The target is a YceI family protein from Sulfurimonas. The site is a stretch of beta strands and neighbouring loops, where aromatic side chains lie among charged ones.

Target sequence: MKKVILILLTLATIVFANECRYDAKTLHVTWEAYKTPLKIGVGGTFDNISIKAADTKSEKSFLKTSTVIIDTSSINSKNKGRDAKLVKYFFAVQGVKNITAKVVSLSDKIINIDITMNGVTKNIPMKLNTSDKIEAQGYIDLADFNMLPSLAGINKACFSKHKGKTWQDVTIKFELQTHKNCK

We begin with a 71-residue minibinder that meets this site with two helices: SAERDAIYAWEDFREAYNRVKALVLSADGGEMSPEQRRELERRKAVMDRARGEWQEAKQPLKESQARERRQ

A model of the two together, with the target as the first chain:
Amino acid sequence: MKKVILILLTLATIVFANECRYDAKTLHVTWEAYKTPLKIGVGGTFDNISIKAADTKSEKSFLKTSTVIIDTSSINSKNKGRDAKLVKYFFAVQGVKNITAKVVSLSDKIINIDITMNGVTKNIPMKLNTSDKIEAQGYIDLADFNMLPSLAGINKACFSKHKGKTWQDVTIKFELQTHKNCK
Amino acid sequence: SAERDAIYAWEDFREAYNRVKALVLSADGGEMSPEQRRELERRKAVMDRARGEWQEAKQPLKESQARERRQ
């Protein structure tokens, strides 16, 4: 009985890599601006955004190495006229074409994100939730980014003094769907 | 920490604001009943207090960040 030594049964070396898989098409950036006196503000999204992570071996490494880039011309408040005014009188007046968000650290239920806007980088703490999807939410202060001229521009273009004025604090939320093996 | 205090105060404001927003949107541009107006005033009062607490909580965080920039 001759055993064929040619059983190059390299028992296929299946390498399972644990990776935090994500669907970039589920990336959403939501903003909400508030008004004074106490009127309902304006909210929206951006239609042209991207995310990249340098290390996807785990959820923690994915988060810690993530960068989000936002095209400000893609702002979407569900109103084309308002969107055009936001691009022209809020973003373009100070030459703000992109916003960048880079995760720099995690602690407890807080994610620290370096937001770069108008040539200014600020560390922004946000509330992190990863139970169903990755969600980071918090606020920015436009004064911290030297963007009060942009705020004045949009207030003049869109609002009278009788309709309230937009606050300098803006709510920001990032959302992303991941696969359940992203742990 | 100053970070945690500021973000949690913001979360309280956001929740109160969303309760005001939900009531206003449920009226859908129509006239509010007297009961809806009373409820709106109650929700606005909660929201105004939460905003004040949030604006106060921001001060320690801004001062901590300013010290870091000077170093």

Every structure here is a prediction, and every statement about binding is drawn from those predictions, with nothing measured.

Problem. What happens if we change the binder's Ile7 to Val, Lys21 to Arg, Arg51 to Tyr and Lys62 to Arg?

Solution. Computed binding goes down, so we keep the starting design. In the first helix, Lys21 forms a salt bridge with target Glu32 and rests against Ile40, whereas Arg21 only grazes them. That loss may be the cost, since Val7 reaches more target residues and positions 51 and 62 keep their partners.

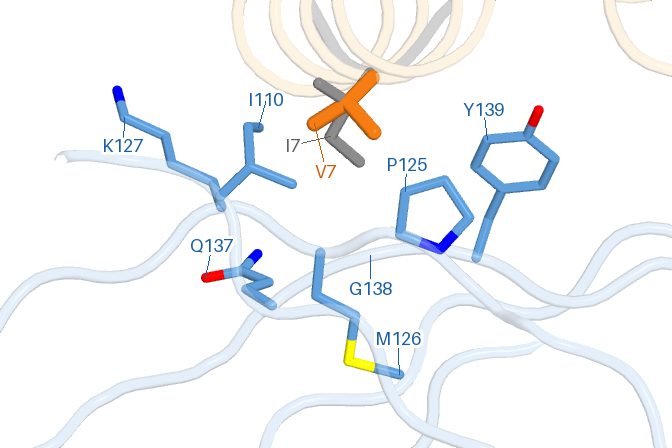
Ile7 to Val, with the old side chain gray, the new one orange, and target residues including Ile110, Pro125 and Met126 blue. These views use one predicted model apiece and draw its polar contacts as dashes; the text follows the consensus of the predictions, so the two can differ.

Problem. Suppose we take Lys44 to Met, Arg51 to Leu, Lys58 to His and Lys62 to Arg, all in the second helix?

Solution. Computed binding falls steeply, and the variant is dropped. It cannot be placed reliably, so we reason from the old contacts. Lys58 pairs with target Asp141 and Asp169, which a shorter, mostly neutral histidine would probably struggle to do.

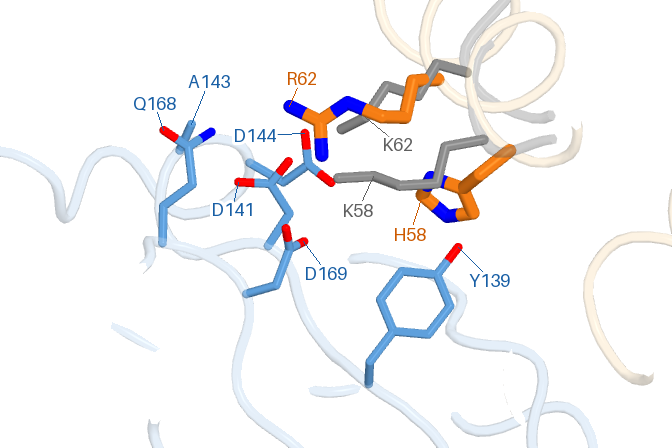
Lys58 to His and Lys62 to Arg, laid onto the earlier pose near target Asp141, Asp144 and Asp169.

Problem. What does Trp10 to His do alone?

Solution. Computed binding goes up, making this the best design so far. Like tryptophan, histidine lies against target Gln137, Gly138 and Tyr139 and hydrogen bonds to Thr171. Elsewhere, binder Ile7 gains target Ile110, Tyr8 gains target Lys127, and Arg14 pairs with target Glu32, although Lys58 loses its bridge to Asp141. The smaller ring perhaps lets the first helix settle better against the strands.

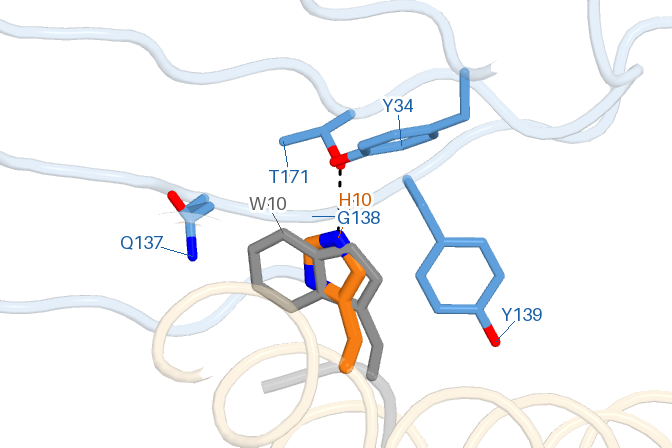
Trp10 to His beside target Gln137, Tyr139 and Thr171.

Problem. With His10 in place, how do Arg4 to Lys, Glu11 to Lys, Val20 to Ala and Val24 to Ile fare?

Solution. They send computed binding far down and are discarded. No dependable complex emerges, but charge reversal is a plausible cause: Glu11 forms a salt bridge with target Lys127, which a lysine would repel. The two valines, both near target Ile40, could also matter.

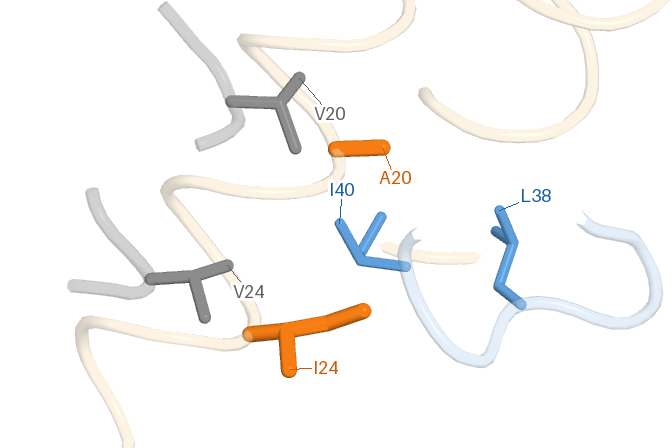
Val24 to Ile and Val20 to Ala near target Leu38 and Ile40.

Problem. What about His10 to Trp, Asn18 to Arg and Arg51 to Tyr?

Solution. Computed binding drops sharply, and His10 stays. This round undoes a helpful mutation, replaces an arginine lying against target Trp167, and adds charge at position 18, which has no stable partner. With the binder's placement uncertain, contacts cannot explain the size of the drop.

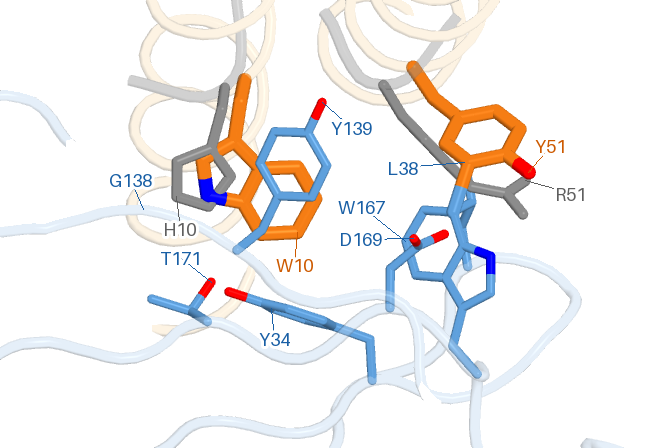
His10 to Trp and Arg51 to Tyr with target Tyr139, Trp167 and Thr171.

Problem. Where do Tyr8 to Phe, Arg51 to Lys and Lys62 to Phe take us?

Solution. Far down in computed binding, so none is kept. Lys62 pairs with target Asp141, and phenylalanine would offer that acidic patch only an oily ring. This remains a guess, since the variant has no trustworthy docked structure.

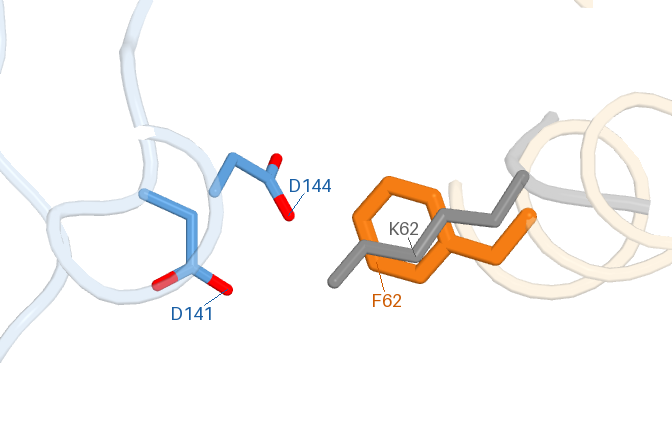
Lys62 to Phe, overlaid on the earlier pose beside target Asp141 and Asp144.

Problem. What would you expect from Tyr8 to Asp, His10 to Ile, Glu11 to Gln and Gln55 to Arg?

Solution. Computed binding goes down a long way, and we set these aside. Ile10 still touches target Tyr139 and Thr171, but its side chain cannot hydrogen bond. Asp8 loses target Lys127, Gln11 gives up the salt bridge to it, and Arg55 loses the hydrogen bond to target Asp169. These losses probably add up, outweighing a few gains elsewhere.

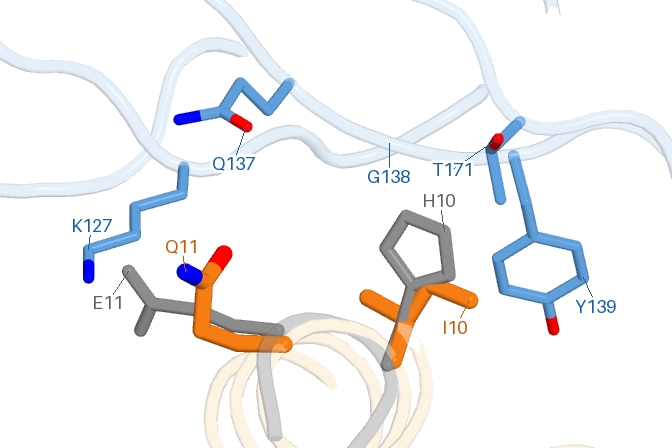
His10 to Ile and Glu11 to Gln near target Lys127, Tyr139 and Thr171.

Problem. How does the design respond to Ile7 to Val, Lys44 to Arg and Leu61 to Phe?

Solution. Computed binding rises, and all three join His10 in the best design so far. Phe61 rests on target Pro125, which leucine only brushes, and aromatic rings often suit proline. Val7 keeps target Ile110, Pro125 and Lys127, while Arg44 finds no lasting partner. Binder Glu11 and Arg14 gain hydrogen bonds to target Gln137, though Glu11 loses its salt bridge. We cannot credit any one mutation.

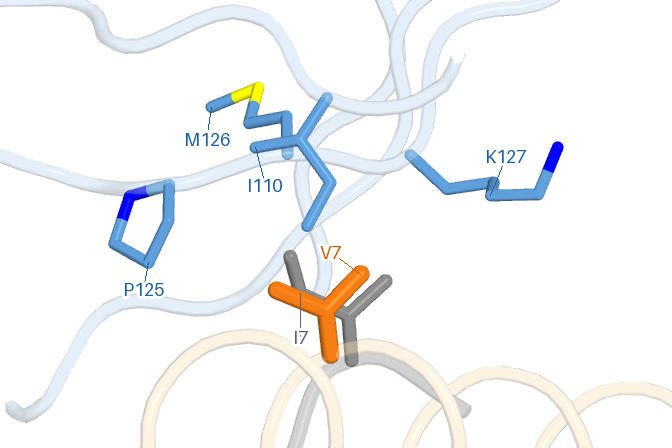
Ile7 to Val among target Ile110, Pro125, Met126 and Lys127.

Problem. From there, what follows Glu3 to Leu, Arg51 to Lys, Lys58 to Arg and Phe61 to Tyr?

Solution. Computed binding declines, so we leave them behind. Leu3 keeps target Pro125 but lacks glutamate's hydrogen bond to Asn112. Tyr61 trades Pro125 for a hydrogen bond to the backbone of target Asn123, which binder Gln65 loses. These seem likelier causes than Arg58, which retains lysine's partners.

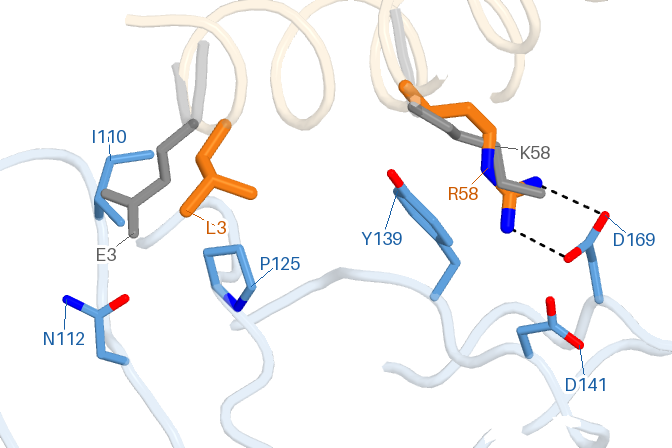
Lys58 to Arg and Glu3 to Leu with target Asn112, Pro125, Tyr139 and Asp169.

Problem. And Trp54 to Phe, by itself?

Solution. Down goes computed binding, and Trp54 remains. Both rings touch target Tyr139 and Asp169, but the larger may cover them better. Binder Arg14 also loses its hydrogen bond to target Gln137, while Lys62 gains a bridge to target Asp144, so the contacts give a mixed picture.

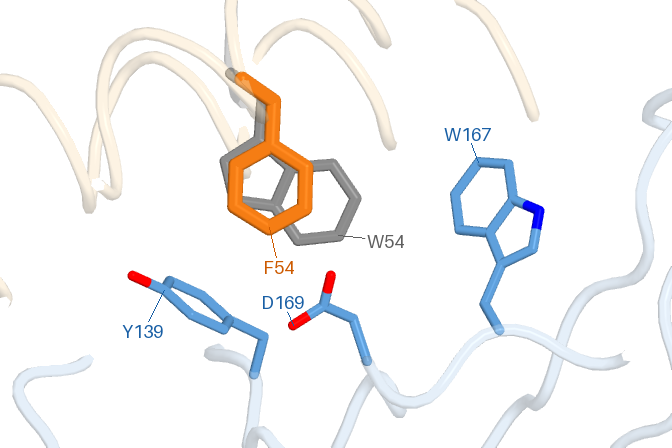
Trp54 to Phe beside target Tyr139, Trp167 and Asp169.

Problem. What is the effect of Asp28 to Gly?

Solution. Computed binding holds about level, and we keep Asp28. Neither residue has a lasting target contact from this spot in the first helix, which probably explains the indifference.

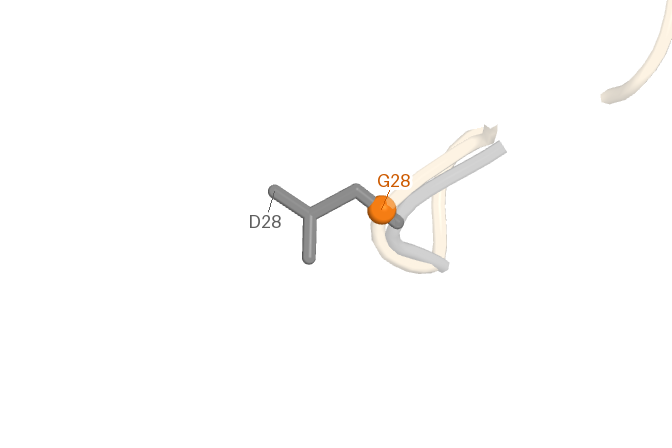
Asp28 to Gly, with no target residue close enough to draw.

Problem. What if we combine Glu3 to Asn, Ala6 to Thr, Phe13 to Asp and Phe61 to Glu?

Solution. Computed binding plunges, and the set is rejected. Phe13 covers target Tyr34 and Phe61 covers target Pro125. Carboxylates prefer water and probably suit those rings poorly, though there is no reliable complex to inspect.

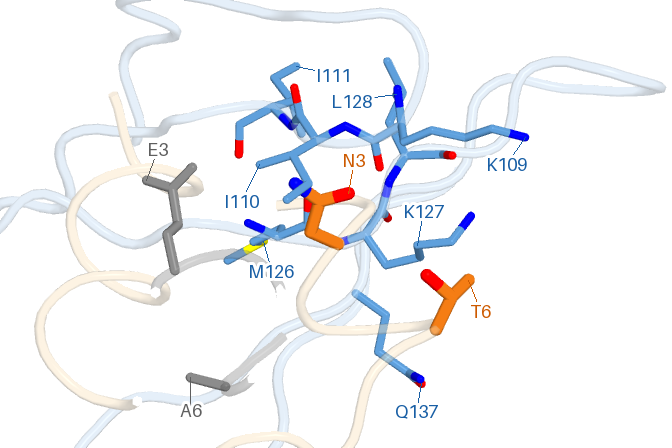
Glu3 to Asn and Ala6 to Thr, placed on the earlier pose near target Ile110, Met126 and Lys127.

Problem. Which way does Arg14 to Tyr move us?

Solution. Computed binding is about unchanged, so Arg14 stays. Tyrosine lies against target Glu32, Gln137 and Thr171, but lacks arginine's salt bridge to Glu32 and hydrogen bonds to Tyr34 and Gln137. Its packing, with a restored bridge from binder Glu11 to target Lys127, may compensate.

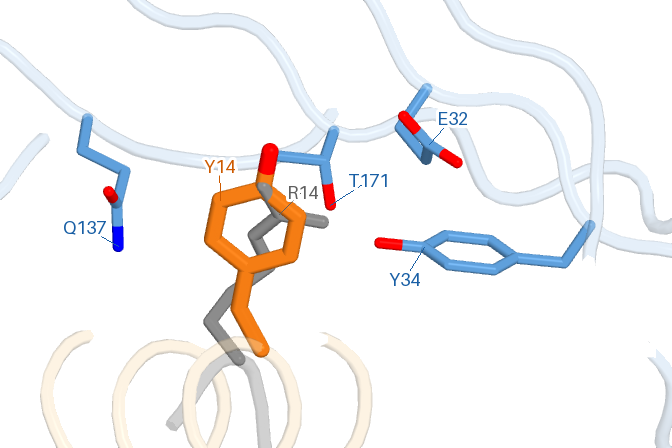
Arg14 to Tyr among target Glu32, Tyr34, Gln137 and Thr171.

Problem. How about Arg51 to His?

Solution. There is little change in computed binding, and the mutation is not adopted. Histidine touches target Leu38 instead of Trp167, apparently an even trade.

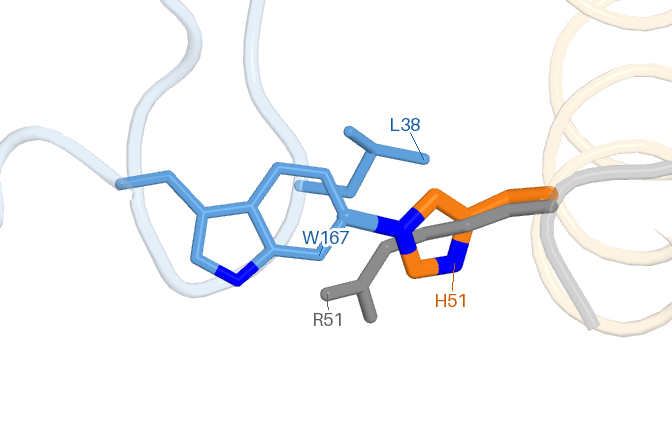
Arg51 to His near target Leu38 and Trp167.

Problem. What comes of Arg51 to Trp, Pro60 to Val, Gln65 to Arg and Arg69 to Glu?

Solution. Computed binding goes up, and we keep all four. Trp51 retains target Trp167 and spreads onto Tyr34, Thr36 and Lys39. Arg65 keeps the backbone hydrogen bond to target Asn123 and also engages its side chain. Glu69 removes a positive charge near target Lys122, while Val60, without a steady target contact, may make the helix more regular than proline allows. Any of these could contribute.

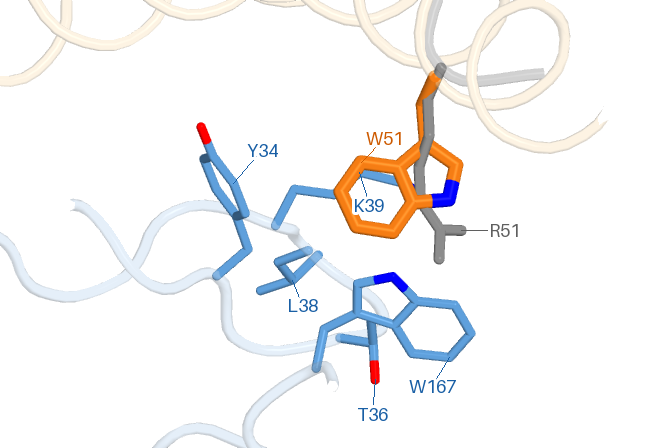
Arg51 to Trp with target Tyr34, Thr36, Lys39 and Trp167.

That round gives the overall best design, whose computed binding is far above the start: SAERDAVYAHEDFREAYNRVKALVLSADGGEMSPEQRRELERRRAVMDRAWGEWQEAKQVFKESRAREERQ

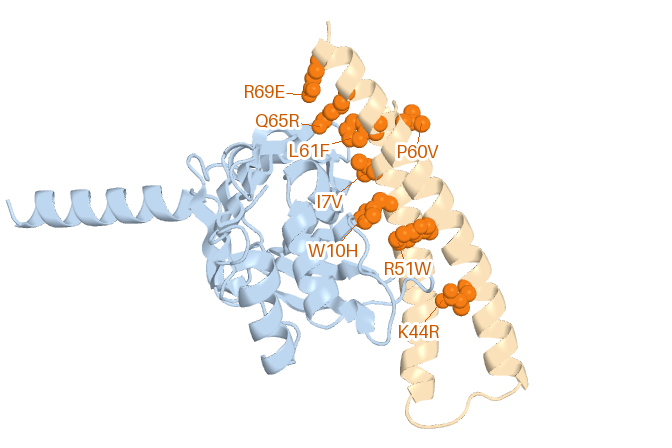
The whole final complex, with the target pale blue, the binder pale orange, and side chains that differ from the start as orange spheres.

So what does this target want? On the binder's first helix, the predictions favor histidine over tryptophan at position 10, hydrogen bonding to target Thr171, the only gain traced to a single mutation. Around it they favor a branched hydrophobic residue at 7, glutamates at 3 and 11 facing target Asn112 and Lys127, aromatics at 13 and 17 against target Tyr34, and lysine at 21 for target Glu32. Position 14 accepts arginine or tyrosine.

On the second helix, the predictions favor broad rings: tryptophan at 51 and 54 for the target's Tyr34, Tyr139 and Trp167, and phenylalanine at 61 for its Pro125. Binder Gln55, Lys58 and Lys62 answer the target's cluster of aspartates, and Arg65 holds its Asn123.

The predictions disfavor shrinking Trp54 to phenylalanine. Less certainly, because those mutations come in groups, they argue against positive charge facing target Lys127, acids in place of the interface phenylalanines, and uncharged replacements for the lysines at the acidic patch.